Target, a CDGSH-type zinc finger protein from Actinomycetes: MTDDSAPEANSQTKPTTIKTVDNGPLQIKGAAQLVDHDGNSYDTGKTIFLCRCGESRNKPFCDGSHAKVGFVAGQRAAAAEQAQDA

Starting antibody Fv: VH: QVQLQESGPGLVKPSETLSLTCTVSGGSLEYDEWSWIRQPPGKGLEWIGYIYLEAIKNYNPSLKSRVTISVDTAKNQFSLNLNSVTAADTAVYYCARGGSIKTPSGRTFYIIDVWGQGTPVTVSS VL: DIVMTQSPLSLPVTPGEPASMSCRSSQSVVNRYGYNLLDWYLQKPGQSPQLLIYLASNRFSGVSDRFSGSGSGTNFTLKISRVEAEDVGVYYCMQNLDFPYTFGPGTKVDIK

Backbone model:
Amino acid sequence: MTDDSAPEANSQTKPTTIKTVDNGPLQIKGAAQLVDHDGNSYDTGKTIFLCRCGESRNKPFCDGSHAKVGFVAGQRAAAAEQAQDA
Amino acid sequence: QVQLQESGPGLVKPSETLSLTCTVSGGSLEYDEWSWIRQPPGKGLEWIGYIYLEAIKNYNPSLKSRVTISVDTAKNQFSLNLNSVTAADTAVYYCARGGSIKTPSGRTFYIIDVWGQGTPVTVSS
Amino acid sequence: DIVMTQSPLSLPVTPGEPASMSCRSSQSVVNRYGYNLLDWYLQKPGQSPQLLIYLASNRFSGVSDRFSGSGSGTNFTLKISRVEAEDVGVYYCMQNLDFPYTFGPGTKVDIK
Repeated sequence: MTDDSAPEANSQTKPTTIKTVDNGPLQIKGAAQLVDHDGNSYDTGKTIFLCRCGESRNKPFCDGSHAKVGFVAGQRAAAAEQAQDA
Repeated sequence: QVQLQESGPGLVKPSETLSLTCTVSGGSLEYDEWSWIRQPPGKGLEWIGYIYLEAIKNYNPSLKSRVTISVDTAKNQFSLNLNSVTAADTAVYYCARGGSIKTPSGRTFYIIDVWGQGTPVTVSS
Repeated sequence: DIVMTQSPLSLPVTPGEPASMSCRSSQSVVNRYGYNLLDWYLQKPGQSPQLLIYLASNRFSGVSDRFSGSGSGTNFTLKISRVEAEDVGVYYCMQNLDFPYTFGPGTKVDIK
């Protein structure tokens, strides 16, 4: 008996990822809509790079300013689980 | 250890596009600032621009209308295209890495710390 | 653009003697946290540049302790305590506080 009735597992949508780049931006890959306070959409590329350091001259987008201020953010998900939720 | 090697034609005709490739070995392109810098014969250094995270680009405003820096992650290479060249674009072209350096206080800065060998380019008819 | 100047442009030296050169910027290269975003490079004859000093005063890994950098704001100095033959070349300062990154015109150190 050939299993032609396999579930629709072959139909895949890649999850959108948000990566915390060490000492740098948030990197968003996948389908995402970036909106301002009023809900208006930004023009973005396929990958979105958002400022974490607060120093970008083109907020909310990363412009490389973190490299000039000595920004440090190297946390890992396991350490964040230890933080404040207990 | 990271090493950089430029490649491309040494002679380009005026009005054409200069295309150079930098091959990176001993490291990943993923997280550093990947720069192009040039040096006209007998003269000083001029920063052209960099690419970071394959997409974040900062170009020298004097060249911005003519410059594209791009990445090919499959080949571990990044490239320079300079359009509409003239004799003033004759130079040795260097690729370089802005690598992450931690200060004693624990701050992290990106500093140009590795340079390629340089490739001479002449713009002539 | 932040304009970088260097003096002297030519610095003849005798081996074993100290050498000193300066770099000035047209505006402060200090970021809001007090770091001077000023680096020094040496380009030996026929070679690509190499990093000597970063953030005005920090020696890069493997650089001889004969080299020292100092200064802040708009005025910077590179010193060589005892010049050796391999120190011949052109010394460039560079600011990376603001785009475009800019180099000084260089100080050429020659044995004489």

The site centers on a short target helix, H66 to V69, flanked by loops bearing E55, R57, C62 to G64 and G70 to V72. Beside it lies a largely nonpolar patch formed by V21, P25 and F49, with K19 nearby. The heavy chain (HC) covers this patch and reaches across the helix, while the light chain (LC) surrounds K68 and meets E55 and R57.

Antibody residues are labelled HC or LC and numbered sequentially along each chain; unlabelled residues are the target's. Structures and mutation effects are all inferred from a model's predictions, not measured.

## Design 1

HC T108P, in CDR-H3, gives a better predicted binder than the starting antibody. Threonine rests against target N23, whereas proline also reaches G70, F71 and V72. Its ring may both fit this surface and stiffen the loop. Elsewhere, HC Y110 gains a backbone hydrogen bond with A67, and LC Y33 settles against E55. This becomes the current lead.

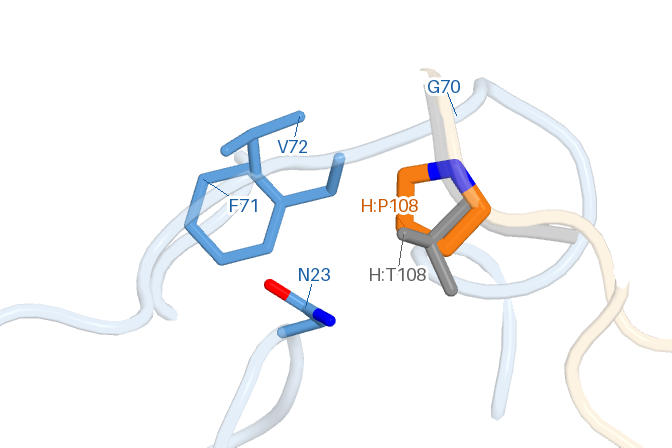
HC T108P beside target N23, G70, F71 and V72, with the old side chain gray, the new one orange and the target blue. The close-ups each come from a single predicted structure, whose polar contacts are dashed; the discussion ignores those that don't recur across predictions.

## Design 2

LC N96Y and LC Y101H, both in CDR-L3, are together expected to enhance affinity. LC 96 goes from grazing target K68 to hydrogen bonding with it through its own backbone. At LC 101, histidine replaces tyrosine's packing against K68 with a hydrogen bond. Better polar partners for the lysine plausibly outweigh the loss of the HC Y110 and LC Y33 contacts just gained. Both mutations join the lead.

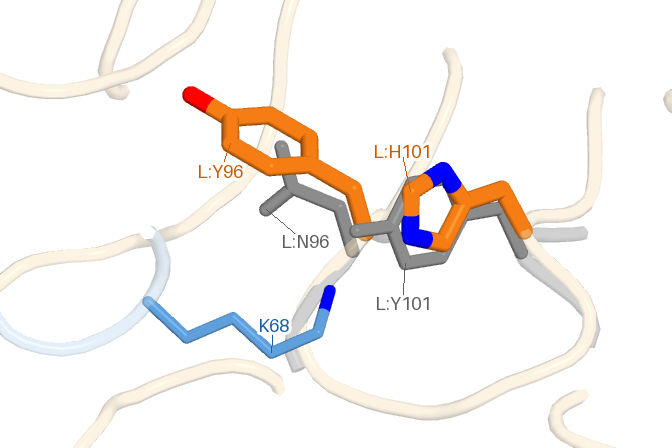
LC N96Y and LC Y101H around target K68.

## Design 3

With HC Y110V and LC Y33H, the design scores level with the current lead. In CDR-H3, valine still touches target A67 and restores the backbone hydrogen bond to it. In CDR-L1, histidine keeps tyrosine's hydrogen bond to E55 and its contact with V69. The smaller residues seem to do much the same jobs, and neither is carried forward.

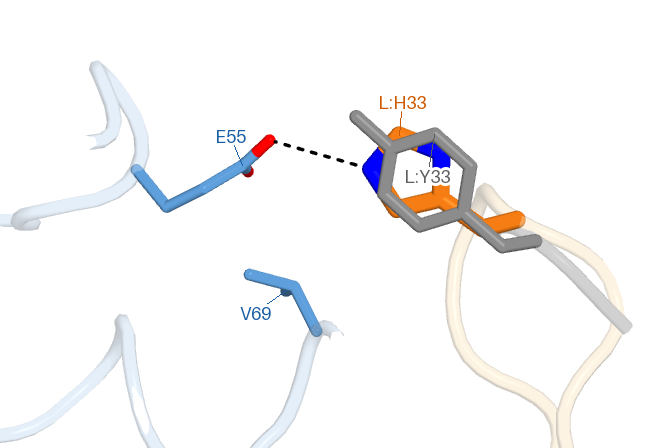
LC Y33H beside target E55 and V69.

## Design 4

The combination of HC E33D and HC A55S is disfavored by the calculation. In CDR-H1, either acid at HC 33 only skims target A67. In CDR-H2, serine largely gives up alanine's contact with F49, perhaps because a hydroxyl suits the aromatic face less well than a plain methyl. The salt bridge from HC E30 to K19 also disappears, and the lead is unchanged.

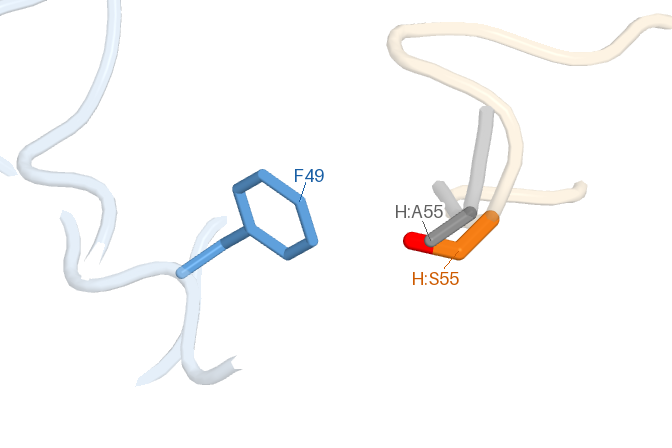
HC A55S next to target F49.

## Design 5

HC F109G with LC D98E scores far below the current lead. Glycine removes the CDR-H3 ring that lies across target K68, V69 and G70, and may loosen the loop, since HC R107 and HC P108 also lose some packing. In CDR-L3, the longer glutamate fails to keep aspartate's salt bridge with R57. Either loss could be costly, and a new salt bridge from HC E33 to K68 does not rescue the design.

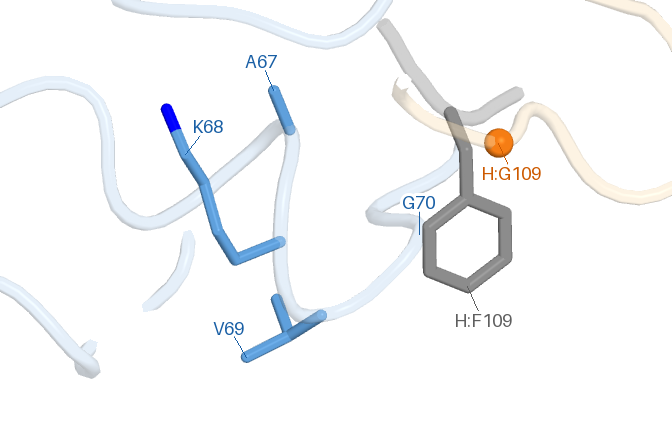
HC F109G beside target A67, K68, V69 and G70.

## Design 6

HC K57I leaves predicted affinity essentially unchanged. Neither lysine nor isoleucine at this CDR-H2 position makes lasting contact with the target, which probably explains why removing the charge matters so little. The lead stays as it is.

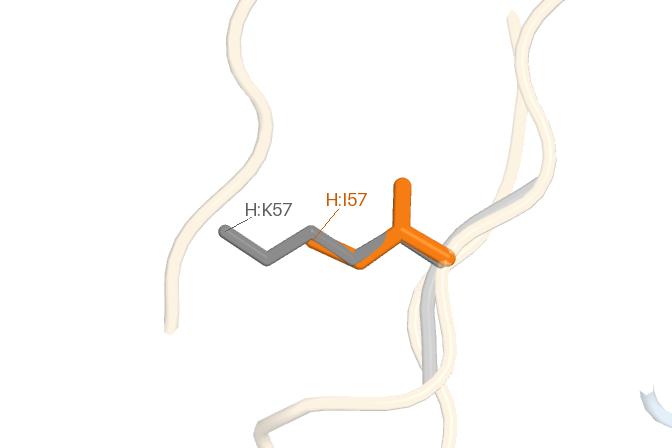
HC K57I, with no target residue close enough to be drawn.

## Design 7

LC R32Y, in CDR-L1, is predicted to destabilize the complex. Arginine lies along target E55 and forms a salt bridge with it, while the uncharged tyrosine finds no stable contact. The distant pairing of HC E30 with K19 is lost too. This single mutation suggests that a positive charge opposite E55 is worth having, and arginine stays.

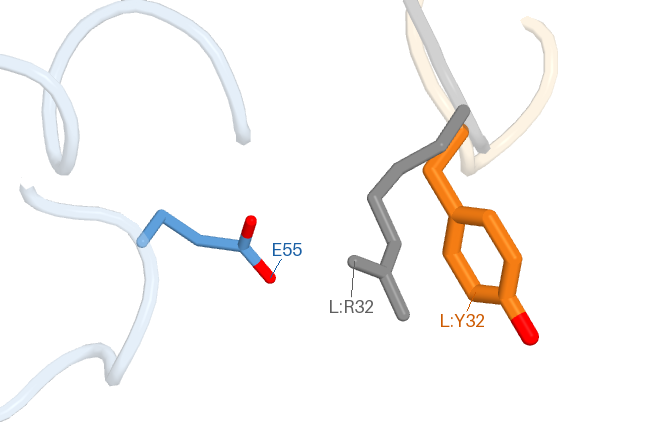
LC R32Y near target E55.

## Design 8

The calculation is indifferent to LC N31Q, also in CDR-L1. Asparagine hydrogen bonds to the backbone of target K68, and the longer glutamine reaches that of V69 as well. Meanwhile, HC F109 slips off K68 and LC R32 loses its packing against E55. These shifts may cancel, and the mutation is not kept.

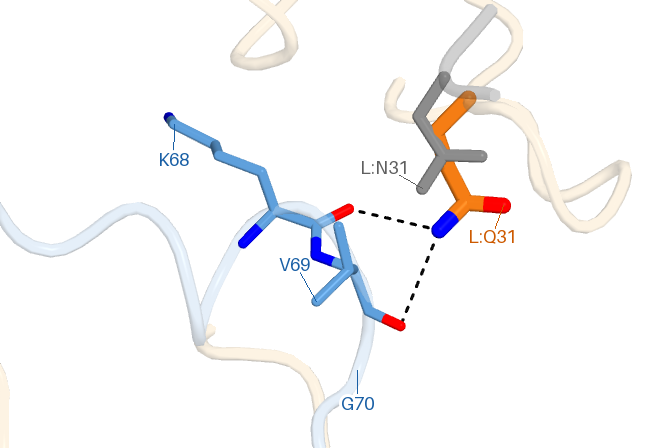
LC N31Q beside target K68, V69 and G70.

## Design 9

HC N58Q, LC N31H and LC F99L together make a poorer predicted binder. Glutamine in CDR-H2 preserves the hydrogen bond to the backbone of target D63. Histidine touches K68 and V69 but lacks asparagine's hydrogen bond, and leucine in CDR-L3 loses phenylalanine's contact with K68. A weaker hold around that lysine is a likely cause, though no single mutation can be blamed.

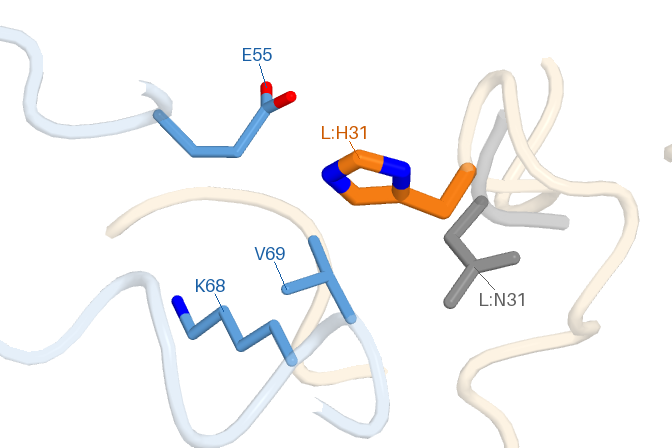
LC N31H near target E55, K68 and V69.

## Design 10

HC I56F, HC K57I and HC T103V are jointly favored by the calculation. In CDR-H2, phenylalanine keeps isoleucine's contacts with target F49, C62 and D63 and extends to G64. HC I57 and, in CDR-H3, HC V103 stay clear of the target, like the residues they replace. The broad ring is a plausible contributor, but it is not tested alone.

The gain comes despite lost hydrogen bonds from HC Y52 to H66 and from HC N58 to D63, and lost contact between HC F109 and K68. All three mutations enter the current lead.

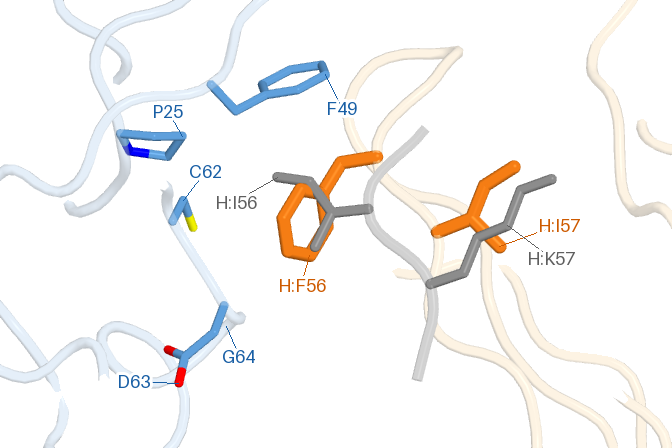
HC I56F and HC K57I near target P25, F49, C62, D63 and G64.

## Design 11

LC L37E, in CDR-L1, is expected to reduce affinity sharply. In the lead, leucine sits against target K68. An acid might seem a natural partner for lysine, but it could instead bury a charge where a nonpolar wall is needed. That explanation is tentative, because the model cannot place this variant reliably on the target. Leucine stays.

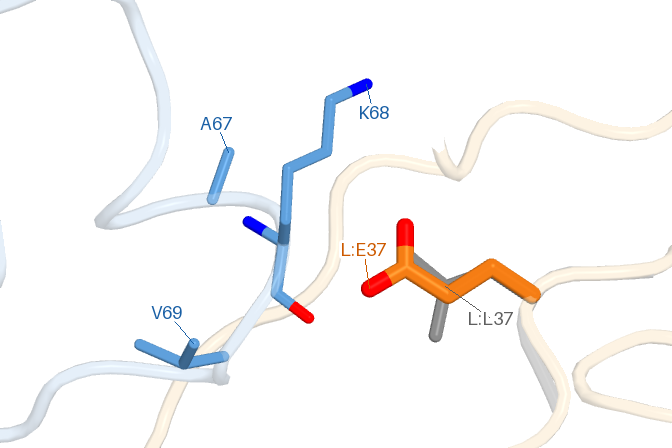
LC L37E, laid onto the earlier design's pose, near target A67, K68 and V69.

## Design 12

Pairing HC F56I with LC R32E scores below the current lead. Isoleucine gives up target G64, although HC N58 regains its bond to D63. Glutamate touches V69 but puts a negative charge close to E55, presumably replacing attraction with repulsion. HC E30 and HC Y31 also lose their polar links to K19. The charge reversal fits the earlier result at LC 32, but the reversion may share the cost.

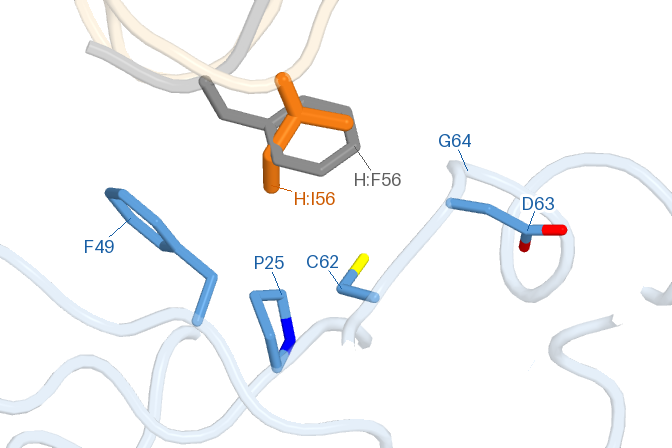
HC F56I near target P25, F49, C62, D63 and G64.

## Design 13

HC A55L and HC F109M are predicted to destabilize the complex. Leucine meets target F49 just as alanine does, so its bulk adds no new partner. Methionine only brushes A67 to G70, where phenylalanine rests on V69 and G70. A flat ring may cover this stretch better than a flexible chain, in keeping with the glycine design, though neither tests HC 109 alone.

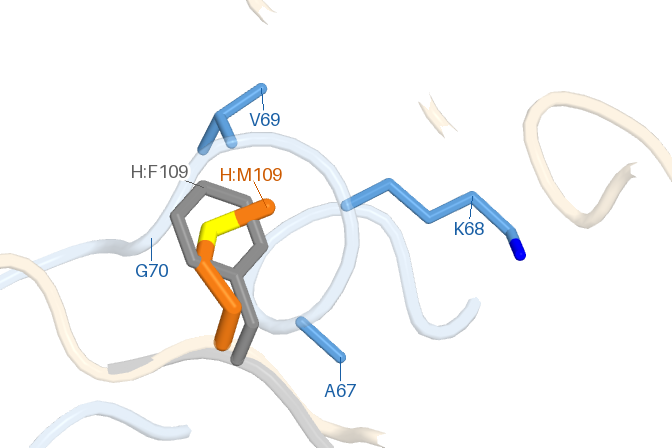
HC F109M beside target A67, K68, V69 and G70.

## Design 14

HC R107F, in CDR-H3, yields a poorer predicted binder. Arginine hydrogen bonds to the backbone of target V69 and G70. Phenylalanine touches G70 and V72 but has no side-chain donor. Even with HC Y52 regaining its bond to H66 and neighboring residues adding packing, the trade is unfavorable, which suggests that this backbone is best met by hydrogen bonds.

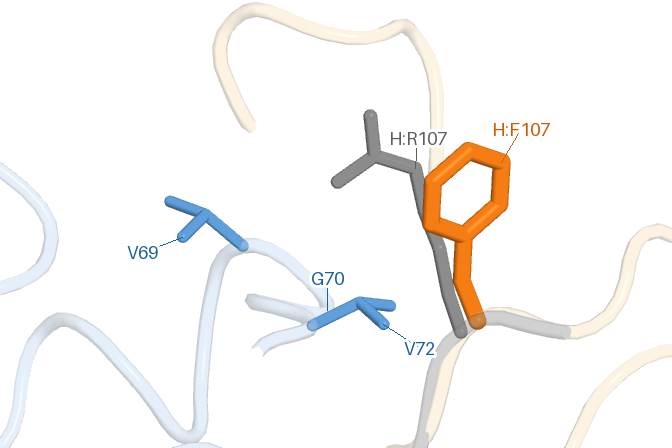
HC R107F beside target V69, G70 and V72.

## Design 15

Combining HC L53Y, LC R32Y and LC H101Y is strongly disfavored by the calculation. In CDR-H2, leucine spans target V21, P25 and F49, but tyrosine keeps only F49. Its bulk may displace the loop, as HC F56 leaves F49 and HC Y52 leaves H66. LC Y32 again abandons E55, and LC Y101 trades the hydrogen bond to K68 for packing. LC R32Y is already unfavorable alone, and the other mutations probably add to the cost.

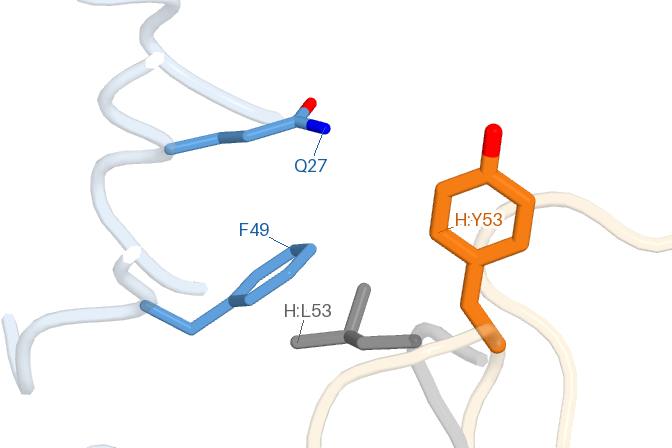
HC L53Y near target Q27 and F49, with the old binder laid onto the new pose.

## Design 16

HC F56I, HC Y110K and LC Y96S together score below the current lead. Isoleucine again loses target G64, while lysine still touches A67 and serine keeps the backbone hydrogen bond to K68. The contacts given up in design 10 all return, so contacts alone explain this result poorly. Both designs that revert HC 56 fare worse, which supports phenylalanine without isolating its effect.

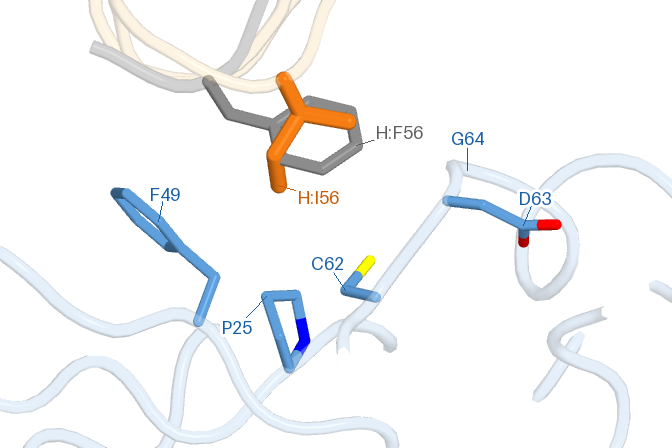
HC F56I beside target P25, F49, C62, D63 and G64.

## What the target wants

Design 10 is the best overall and a far better predicted binder than the start. It carries HC I56F, K57I, T103V and T108P, plus LC N96Y and Y101H. Its interface is confidently modelled and includes a salt bridge from HC E54 to target K29 that the start lacks.

Final sequence: VH: QVQLQESGPGLVKPSETLSLTCTVSGGSLEYDEWSWIRQPPGKGLEWIGYIYLEAFINYNPSLKSRVTISVDTAKNQFSLNLNSVTAADTAVYYCARGGSIKVPSGRPFYIIDVWGQGTPVTVSS VL: DIVMTQSPLSLPVTPGEPASMSCRSSQSVVNRYGYNLLDWYLQKPGQSPQLLIYLASNRFSGVSDRFSGSGSGTNFTLKISRVEAEDVGVYYCMQYLDFPHTFGPGTKVDIK

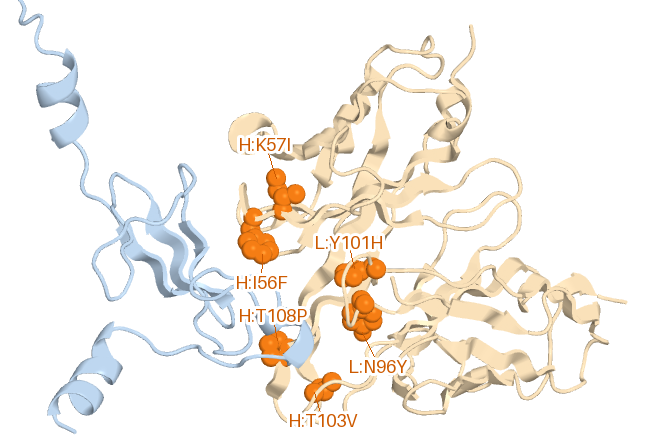
The final complex, with the target pale blue, the binder pale orange and the side chains that differ from the start as orange spheres.

The predictions favor enclosing target K68 with nonpolar side chains at LC L37 and LC F99, and hydrogen bonding partners at LC N31, LC H101 and the backbone of LC Y96. Along V69 to F71, they favor a donor at HC R107, proline at HC 108 and, less certainly, a ring at HC F109. Around F49, the preferred set is nonpolar: leucine at HC 53, a small alanine at HC 55 and phenylalanine at HC 56, though these are only tested in combinations.

Charges at the rim are best kept complementary, with LC R32 facing E55, LC D98 facing R57 and HC E30 facing K19. HC K57I, LC N31Q and the pair HC Y110V and LC Y33H appear tolerated. The clearest things to avoid are an acid at LC 37 and replacing the arginine at LC 32 or HC 107 with an aromatic ring. Designs that remove the ring at HC 109 or put tyrosine at HC 53 are also disfavored.